Designing a minibinder against CymR

An arginine sits on a loop of the HTH-type transcriptional regulator CymR, offering a binder both a positive charge and a long side chain to lean on. The rest of the site runs across strands of the protein and into loops rich in proline.

The target sequence: MKVSAKAEYACLALLALAQQGPNAPPLRIRDISEAHGIPERYLVQILLHLKGGGLVVSTRGASGGYQLARPPEDISVREVLTAVDGPDDTTRESPSTDRRAAQILSLLWDRVREAERAVLDQTTVAELVAQATPHEWTI

The starting design, a minibinder of 74 residues: SEEEDAIDALLDLIDAYQLMIRWIRRLYREYRRSGGAGARRRFLRRLRRALRWYGGKIRYRRRRFRRRLRRALQ

Co-folded model of the target and the binder:
């Protein structure tokens, strides 16, 4: 599967919002844009999609901006991709043959798709924040 | 105006409570629909995380509202 540029920018926008923590003021579009080099004109559309998907909220007034709608531990990458690109289109054209070789290849492609889904479902915005902030972990 | 700033801060505070309630209600509905072992423990873990997350947002917005209200009433 290919991740669209819009989906990549959406992940970067959520990364910027998650890095601020729950006590920080909302981020304005300009602040989000500057954090990870996201063009502002794309960011307007991206934030509308993320808001429609329940992943961000906007705040009123002159000090307004955007924040995550939920804890970053509860936002999967799969949800981000769905909000921006829509549901993954699983309607791929399969060979319409009953030949055994074509059925074996179809089973292989299904396993690849299942592995992809598992990674995207299990990867959270919180995990992206952890990977983007290199530091020593002491337990 | 200072009055408008205070009202905006109040509405933002109210919105944070409403967001928390909506999310917790969604977590509870998901718990009620699940019948597997561990569903209750998973719900309580996600609930604790939600309360910590929204607690920070609510504290920030409450302090902001109190400051702006004080300014508007001077």
């Amino acid at each position: 599967m290919k991740v669209s540029a819009k989906a990549e920018y959406a992940c970067l926008a959520l990364l910027a919002l998650a890095q601020q923590g729950p006590n920080a003021p909302p981020l304005r579009i300009r602040d989000i844009s500057e954090a990870h080099g996201i063009p502002e004109r794309y960011l307007v559309q991206i934030l509308l999609h993320l808001k429609g998907g329940g992943l961000v909220v906007s705040t009123r007034g002159a000090s307004g901006g955007y924040q995550l709608a939920r804890p970053p531990e509860d936002i999967s990458v799969r949800e981000v991709l769905t909000a921006v690109d829509g549901p993954d289109d699983t309607t791929r054209e399969s060979p319409s043959t009953d030949r055994r070789a074509a059925q074996i290849l179809s089973l292989l492609w299904d396993r690849v798709r299942e592995a992809e889904r598992a990674v995207l479902d299990q990867t959270t915005v919180a995990e992206l924040v952890a990977q983007a902030t290199p530091h020593e972990w002491t337990i | 105006s200072e009055e408008e700033d205070a009202i905006d801060a109040l509405l933002d505070l109210i919105d944070a409570y409403q967001l928390m309630i909506r999310w917790i209600r969604r977590l509870y509905r998901e718990y009620r629909r699940s019948g597997g072992a561990g569903a209750r423990r998973r719900f309580l873990r996600r609930l604790r995380r939600a309360l910590r997350w929204y607690g920070g947002k609510i504290r920030y917005r409450r302090r902001r509202f109190r400051r702006r209200l004080r300014r508007a009433l001077q």

All structures and outcomes here were computed from a structural model, so they are plausible predictions that no experiment has checked.

The starting binder met CymR with two helices. On the first, Asp12 and Asp15 paired with that arginine, the target's Arg60, while Leu19 rested on the target's Val57 and Ala69. On the second, Trp53 and Tyr60 lay against the proline loops, and Tyr54 hydrogen-bonded to the backbone of target Ala69. Each variant was made from the best design so far, and its mutations were carried forward only if it improved on that design.

The first variant combined Trp23Phe and Trp53Phe. The binder's Trp23 had lain against the target's Arg70 and Asp74, and Trp53 against Pro22, Leu68, Arg70, Pro71 and Pro72. The pair was predicted to bind worse. The variant could not be placed reliably on the target, so there were no new contacts to read. Smaller rings may have covered too little surface, but neither mutation could be blamed individually.

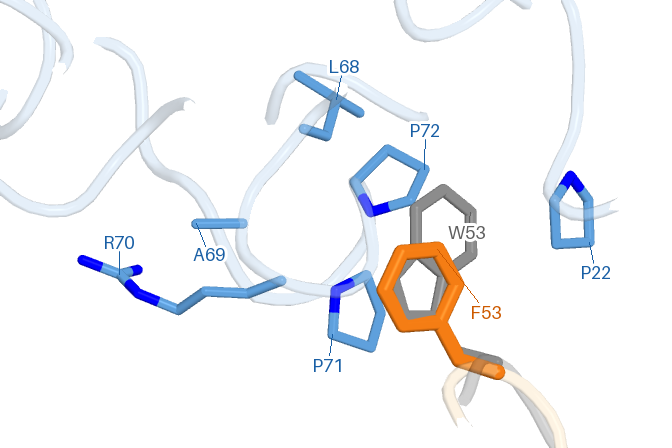
Trp53Phe, with the variant laid onto the earlier pose, showing the old side chain in gray, the new one in orange, and target Pro22 and Leu68 through Pro72 in blue. Each close-up shows one of several predicted models, with close polar atoms joined by dashes; some don't hold up in repeat predictions, and the text doesn't count them.

Arg68Tyr, late in the second helix, replaced an arginine that hydrogen-bonded to the target's Ser63. Computed binding went up, and this became the best design so far. The tyrosine only grazed Ser63, while far away the binder's Arg26 gained a salt bridge to target Glu79. The benefit may have come from a small resettling of the interface, since the ring itself touched so little.

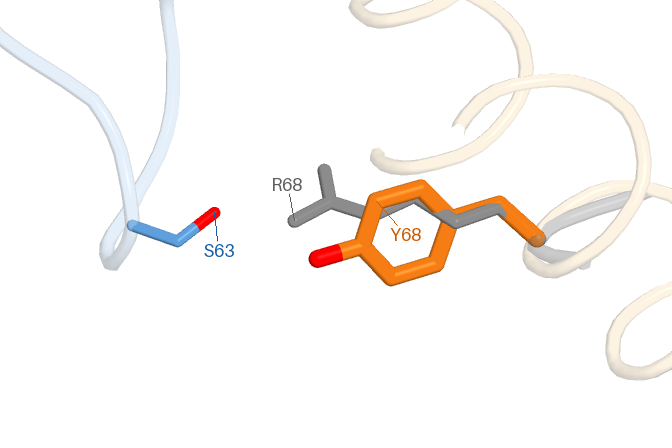
Arg68Tyr beside target Ser63, with the old binder laid onto the new pose.

The next variant paired Trp53Phe with Gly56Ala. The tryptophan sat among the target's prolines, and the glycine, a helical turn along, just brushed target Asn23. The calculation favored the combination, and both mutations were kept. Phe53 lay along the target from Leu68 to Pro72, and Ala56 took up the contact with Pro22 that the tryptophan had made. The two plausibly shared the work of the larger ring, and alanine also suits a helix better than glycine does, though their contributions were not separated.

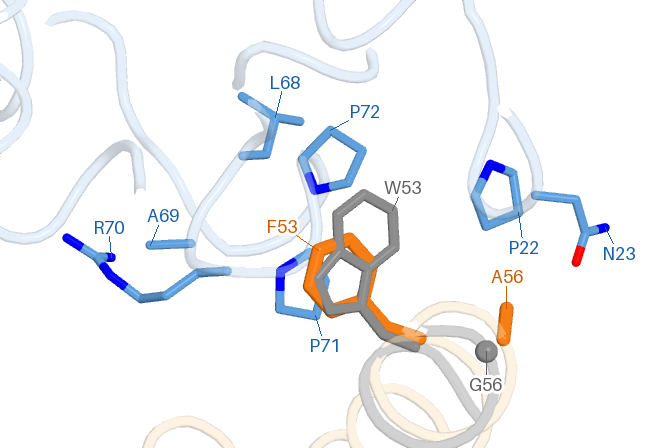
Trp53Phe and Gly56Ala with target Pro22, Asn23 and Leu68 through Pro72.

Phe53Glu put an acid in place of the ring covering the target's Leu68 to Pro72. This variant was predicted to bind far worse, and no dependable pose emerged. Leucine and proline present hydrocarbon surfaces, so a glutamate there would probably pay for shedding its water while restoring little of the lost packing.

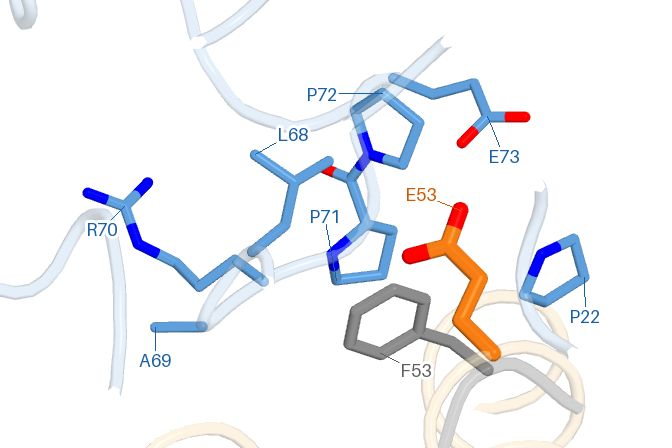
Phe53Glu, laid onto the earlier pose, with target Pro22 and Leu68 through Glu73.

Lys57Met changed a second-helix lysine that hydrogen-bonded to the target's Gln67 and to the backbone of its Leu68. Computed binding rose sharply, and the methionine was carried forward. It made only glancing contact with target Pro22, Gln67 and Leu68, and hydrogen bonds from the binder's Arg61 to target Thr59 and from its Arg64 to the target's Arg60 backbone disappeared. These contacts do not explain the gain. One possibility is that partly burying a positive charge had cost more than the lysine's hydrogen bonds repaid.

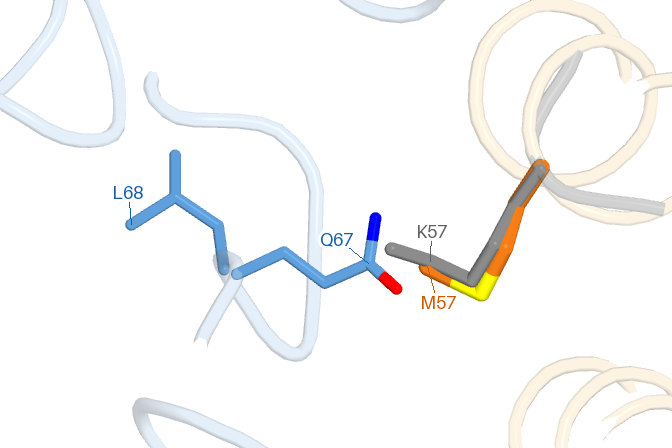
Lys57Met next to target Gln67 and Leu68.

Gly36Ser altered a loop residue of the binder that had no lasting contact with CymR. Computed binding stayed about level, so the glycine remained. The serine did not engage the target either, and a new hydrogen bond between the binder's Arg64 and target Ser63 brought no evident advantage.

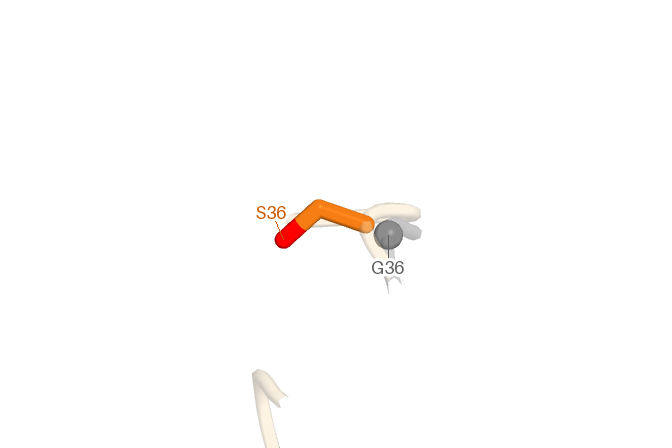
Gly36Ser, with no target residue near enough to be drawn.

Arg61Trp exchanged the second-helix arginine that hydrogen-bonded to target Gln67 for a bulky ring. It underperformed badly in silico. The binder shifted, with Trp61 settling on the target's Lys51. The binder's Arg49 lost its hold on target Pro71 and Asp74, and Phe53 came away from target Ala69. The tryptophan probably could not be accommodated where the flexible arginine had been.

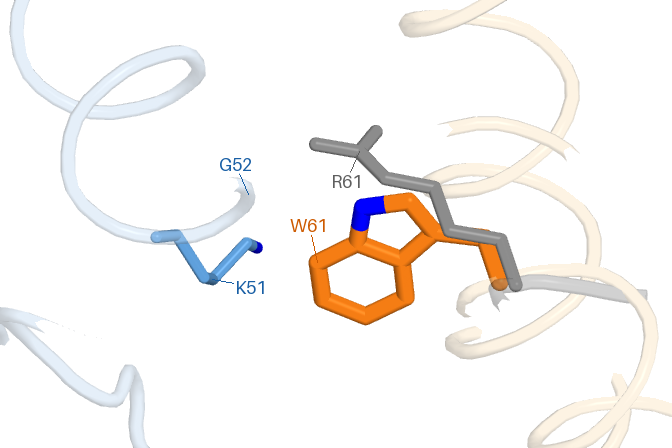
Arg61Trp with target Lys51 and Gly52, the old binder laid onto the new pose.

On the first helix, Asp15Val replaced an aspartate that formed a salt bridge with the target's Arg60. The mutation was predicted to diminish binding. Valine only skimmed target Val57, and the binder's Leu19 lost contact with target Ala69. A faint hydrophobic touch was apparently a poor trade for a charge pair.

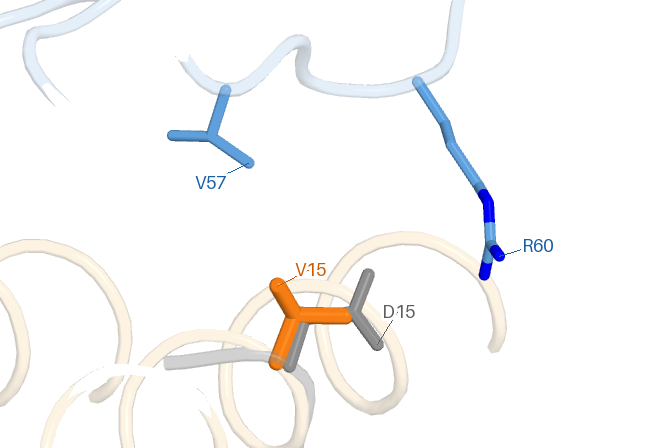
Asp15Val with target Val57 and Arg60.

Arg61Asp reversed the charge of the binder residue that reached target Gln67. Computed binding fell steeply. The aspartate found no stable partner, and the binder's Phe53 slipped off target Pro72. Aspartate was likely too short to span the gap, and it cannot donate a hydrogen bond as arginine does.

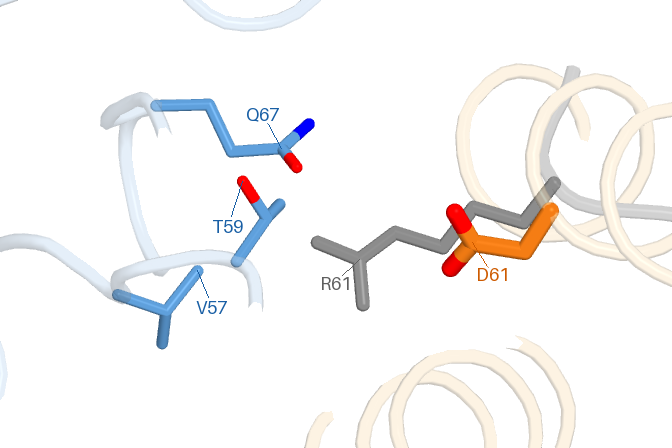
Arg61Asp with target Val57, Thr59 and Gln67.

Arg26Val, Phe53Lys and Ala56Leu came together. The binder's Arg26 had sat near the similarly charged target Arg70, Phe53 on the target's Leu68 to Pro72, and Ala56 on its Pro22. The calculation strongly disfavored the set and gave it no trustworthy placement. Given the result with glutamate, a charge in place of the ring at position 53 is the leading suspect, although the other mutations may have contributed.

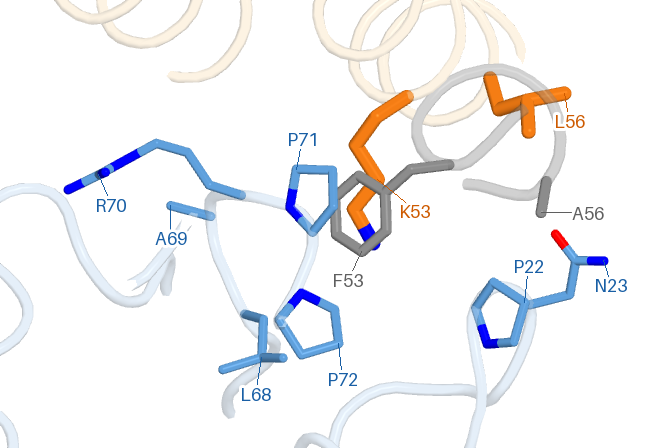
Phe53Lys and Ala56Leu with target Pro22, Asn23 and Leu68 through Pro72.

Another variant joined Asp15Tyr, Arg49Lys and Arg61Ile. Asp15 had paired with target Arg60, Arg49 had lain over target Pro71 and Glu73 while pairing with Asp74, and Arg61 had bonded to target Gln67. This design was predicted to bind much worse, and its position on CymR was left uncertain. Disturbing polar contacts on both helices at once may have been too much, but the damage could not be assigned to any one mutation.

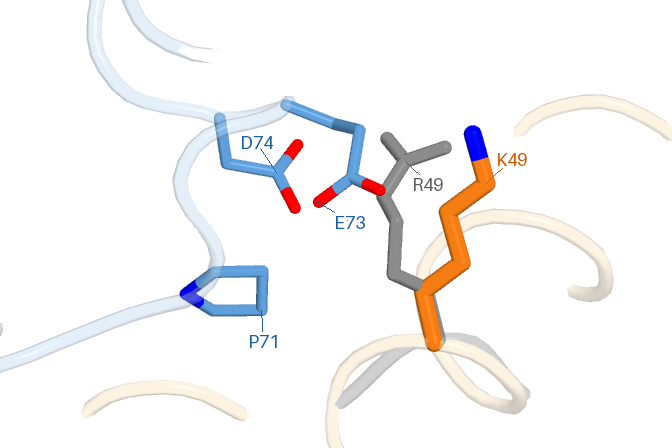
Arg49Lys, laid onto the earlier pose, with target Pro71, Glu73 and Asp74.

Trp23Phe was then combined with Arg61Phe and Arg66Leu. Trp23 had rested on the target's Arg70 and Asp74, Arg61 had reached its Gln67, and Arg66 had no regular partner. Computed binding dropped a long way. The binder adopted a different pose, with Phe23 on target Pro87 and Asp88, Phe61 on target Leu48, Lys51 and Gly52, and Leu66 still unengaged. The echo of Arg61Trp suggests that a large hydrophobic ring at position 61 helped displace the binder.

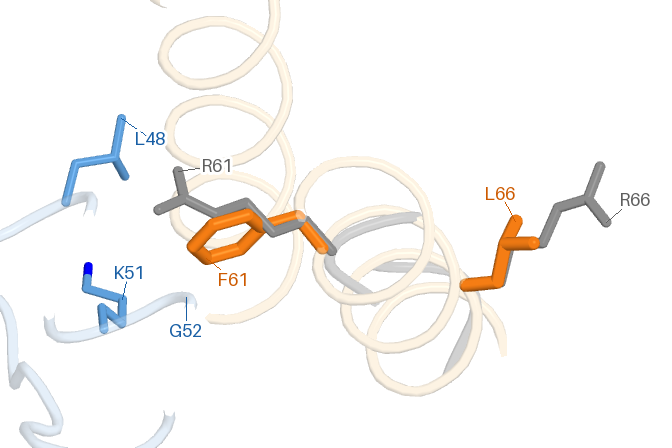
Arg61Phe and Arg66Leu with target Leu48, Lys51 and Gly52, the old binder laid onto the new pose.

Met57Arg put a positive charge where methionine lightly touched the target's Pro22, Gln67 and Leu68. The variant underperformed in silico. Yet the arginine pressed against Gln67 and hydrogen-bonded to the Leu68 backbone, and the binder's Arg61 and Arg64 gained bonds to target Thr59 and Ser63, respectively. Both lysine and arginine thus made polar contacts here and still trailed methionine, which supports the idea that this spot penalizes a positive charge.

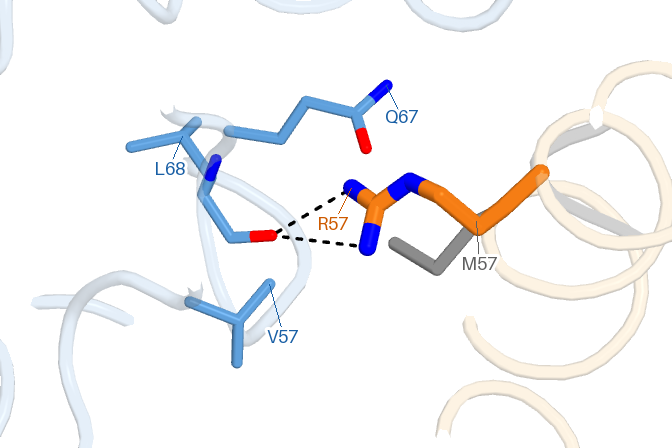
Met57Arg with target Val57, Gln67 and Leu68.

Ala56Phe enlarged the small binder side chain resting on target Pro22. The calculation showed no real preference, and alanine stayed. The ring reached both Pro22 and Asn23 on the target, but the neighboring Phe53 lost target Pro72, so the gain and the loss may have cancelled.

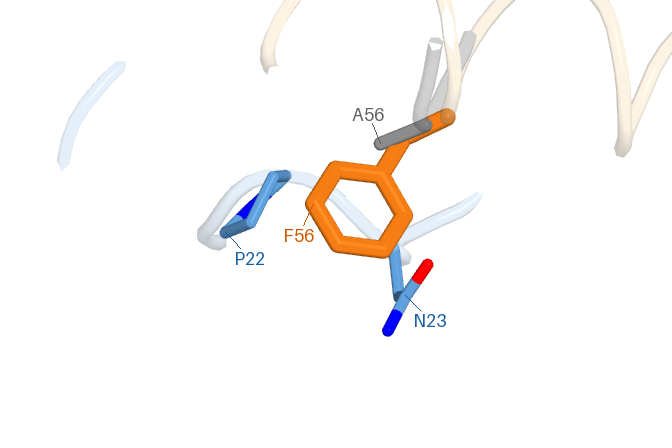
Ala56Phe beside target Pro22 and Asn23.

Asp12Glu lengthened a first-helix acid by one carbon. The aspartate had nestled against the target's Thr59 and Arg60, engaging the arginine through both a backbone hydrogen bond and a salt bridge. The longer version was predicted to bind worse. Glu12 kept only the contact with Thr59, and packing elsewhere was reshuffled, with gains as well as losses. Since the charge was unchanged, aspartate's shorter reach was probably what suited this loop.

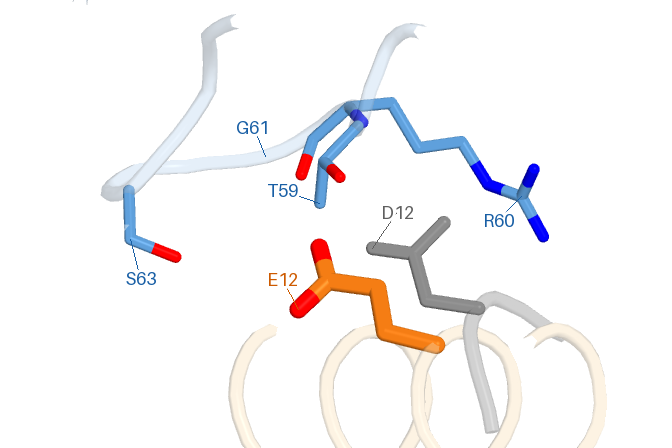
Asp12Glu with target Thr59, Arg60, Gly61 and Ser63.

Leu11Glu and Trp23Phe changed a leucine that leaned on target Arg60 and the tryptophan over target Arg70 and Asp74. Together they were predicted to diminish binding. Glu11 added a salt bridge to Arg60, Phe23 kept the tryptophan's partners and added target Pro71, and the binder's Tyr54 and Tyr60 gained packing too. However, its Asp12, Leu19 and Arg49 lost packing against target Arg60, Ala69 and Pro71, respectively. Those losses may have mattered more, but such mixed contacts give no clear explanation.

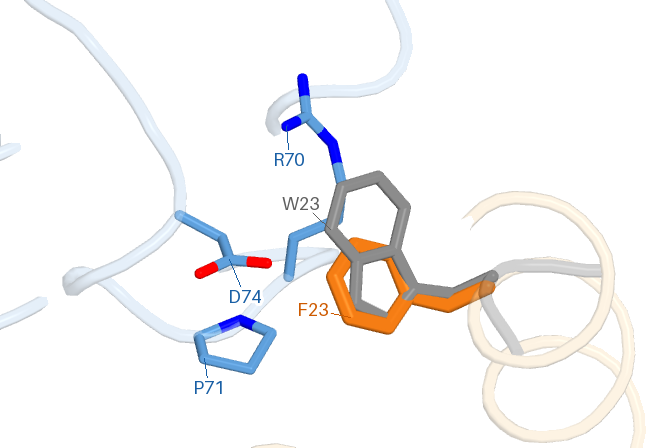
Trp23Phe with target Arg70, Pro71 and Asp74.

Met20Gly, Arg61His and Tyr68Ala were tried as a group. Met20 had no persistent contact with CymR, Arg61 hydrogen-bonded to target Gln67, and Tyr68 grazed target Ser63. The group was predicted to boost binding and gave a new best design so far. His61 preserved the bond to Gln67, while Gly20 and Ala68 stayed clear of the target. Elsewhere, the binder's Tyr54 met target Pro71, Ala56 met target Asn23, and Arg64 bonded to the target's Arg60 backbone. Histidine may have supplied the polar contact in a more compact form, but the credit belongs to the three mutations jointly.

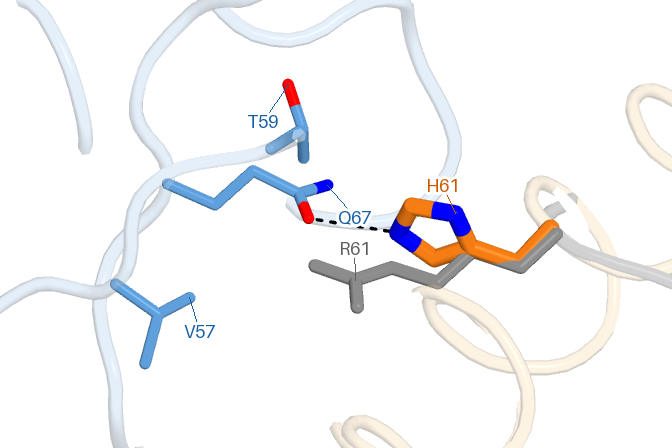
Arg61His with target Val57, Thr59 and Gln67.

Trp23Asp swapped the broad ring on the target's Arg70 and Asp74 for a short acid. It was heavily disfavored by the calculation. Asp23 held on to nothing, the pose moved, and the binder's Leu19 and Arg49 lifted off target Val57 and Pro71, respectively. An acid might seem a natural partner for Arg70, but it probably offered too little surface and may have been repelled by Asp74.

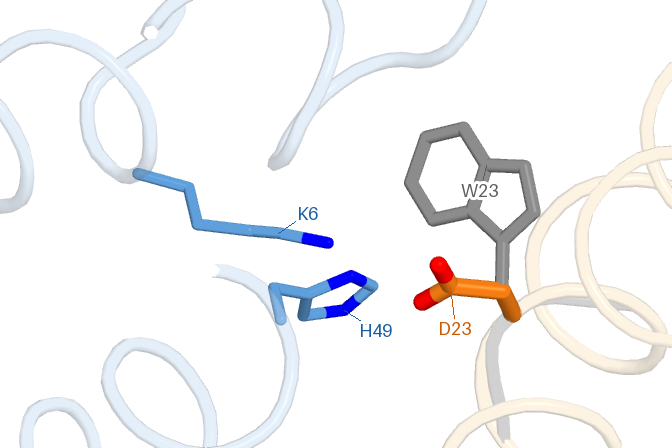
Trp23Asp with target Lys6 and His49, the old binder laid onto the new pose.

Arg59Lys changed a second-helix residue that only just reached target Asn23. Computed binding was essentially unchanged, and the mutation was not kept. Lysine touched Asn23 just as lightly, as might be expected of a similar side chain at the rim of an interface.

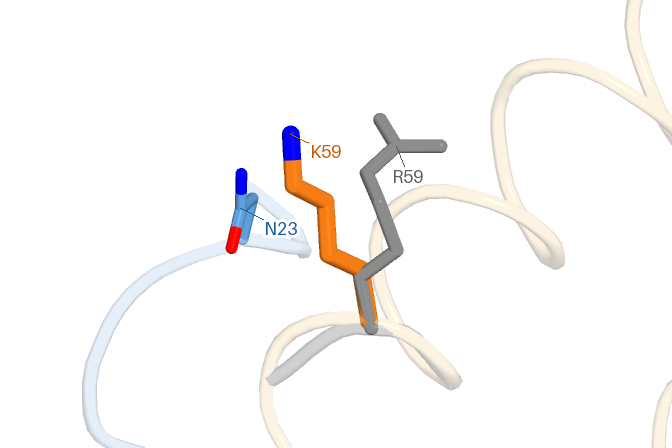
Arg59Lys beside target Asn23.

The best design overall was the one that introduced Met20Gly, Arg61His and Tyr68Ala, and it was predicted to bind far better than the start. Relative to the starting sequence, it carried Met20Gly, Trp53Phe, Gly56Ala, Lys57Met, Arg61His and Arg68Ala, the last by way of tyrosine.

The final sequence: SEEEDAIDALLDLIDAYQLGIRWIRRLYREYRRSGGAGARRRFLRRLRRALRFYGAMIRYHRRRFRRALRRALQ

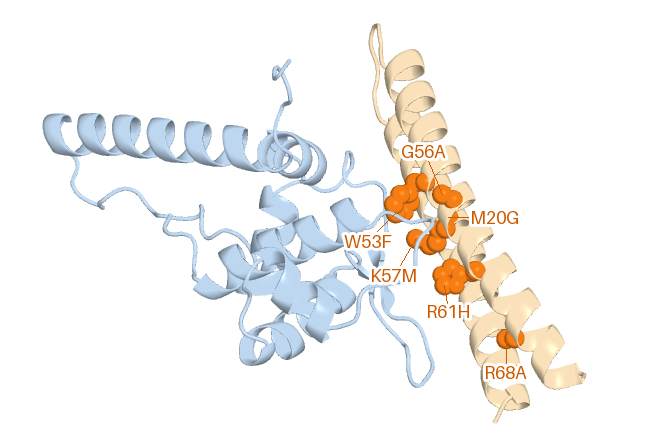
The whole final complex, with the target in pale blue, the binder in pale orange and the side chains that differ from the start as orange spheres.

On the binder's first helix, the predictions favor aspartates at positions 12 and 15 to hold the target's Arg60, and tryptophan at 23 to cover its Arg70 and Asp74. Every variant with phenylalanine at 23 fared worse, though that mutation was never tried alone. On the second helix, they favor an aromatic ring at 53 against the target's prolines, best seen as phenylalanine with alanine at 56. They also favor an uncharged methionine at 57, and histidine or arginine at 61 to hydrogen-bond with target Gln67. The binder's Leu19, Tyr54 and Tyr60 and the salt bridge from its Arg46 to target Asp74 supported both the starting and final interfaces, but these residues were never varied.

The predictions argue against a charged residue at binder position 53, a positive one at 57, an acid at 23, and an acid or a large hydrophobic ring at 61. They also discourage lengthening Asp12 or giving up the salt bridge from Asp15. Extra hydrogen bonds alone were a poor guide to computed binding. The favored design kept broad rings on the proline-rich surface and placed polar groups of suitable length at the target's Arg60 and Gln67.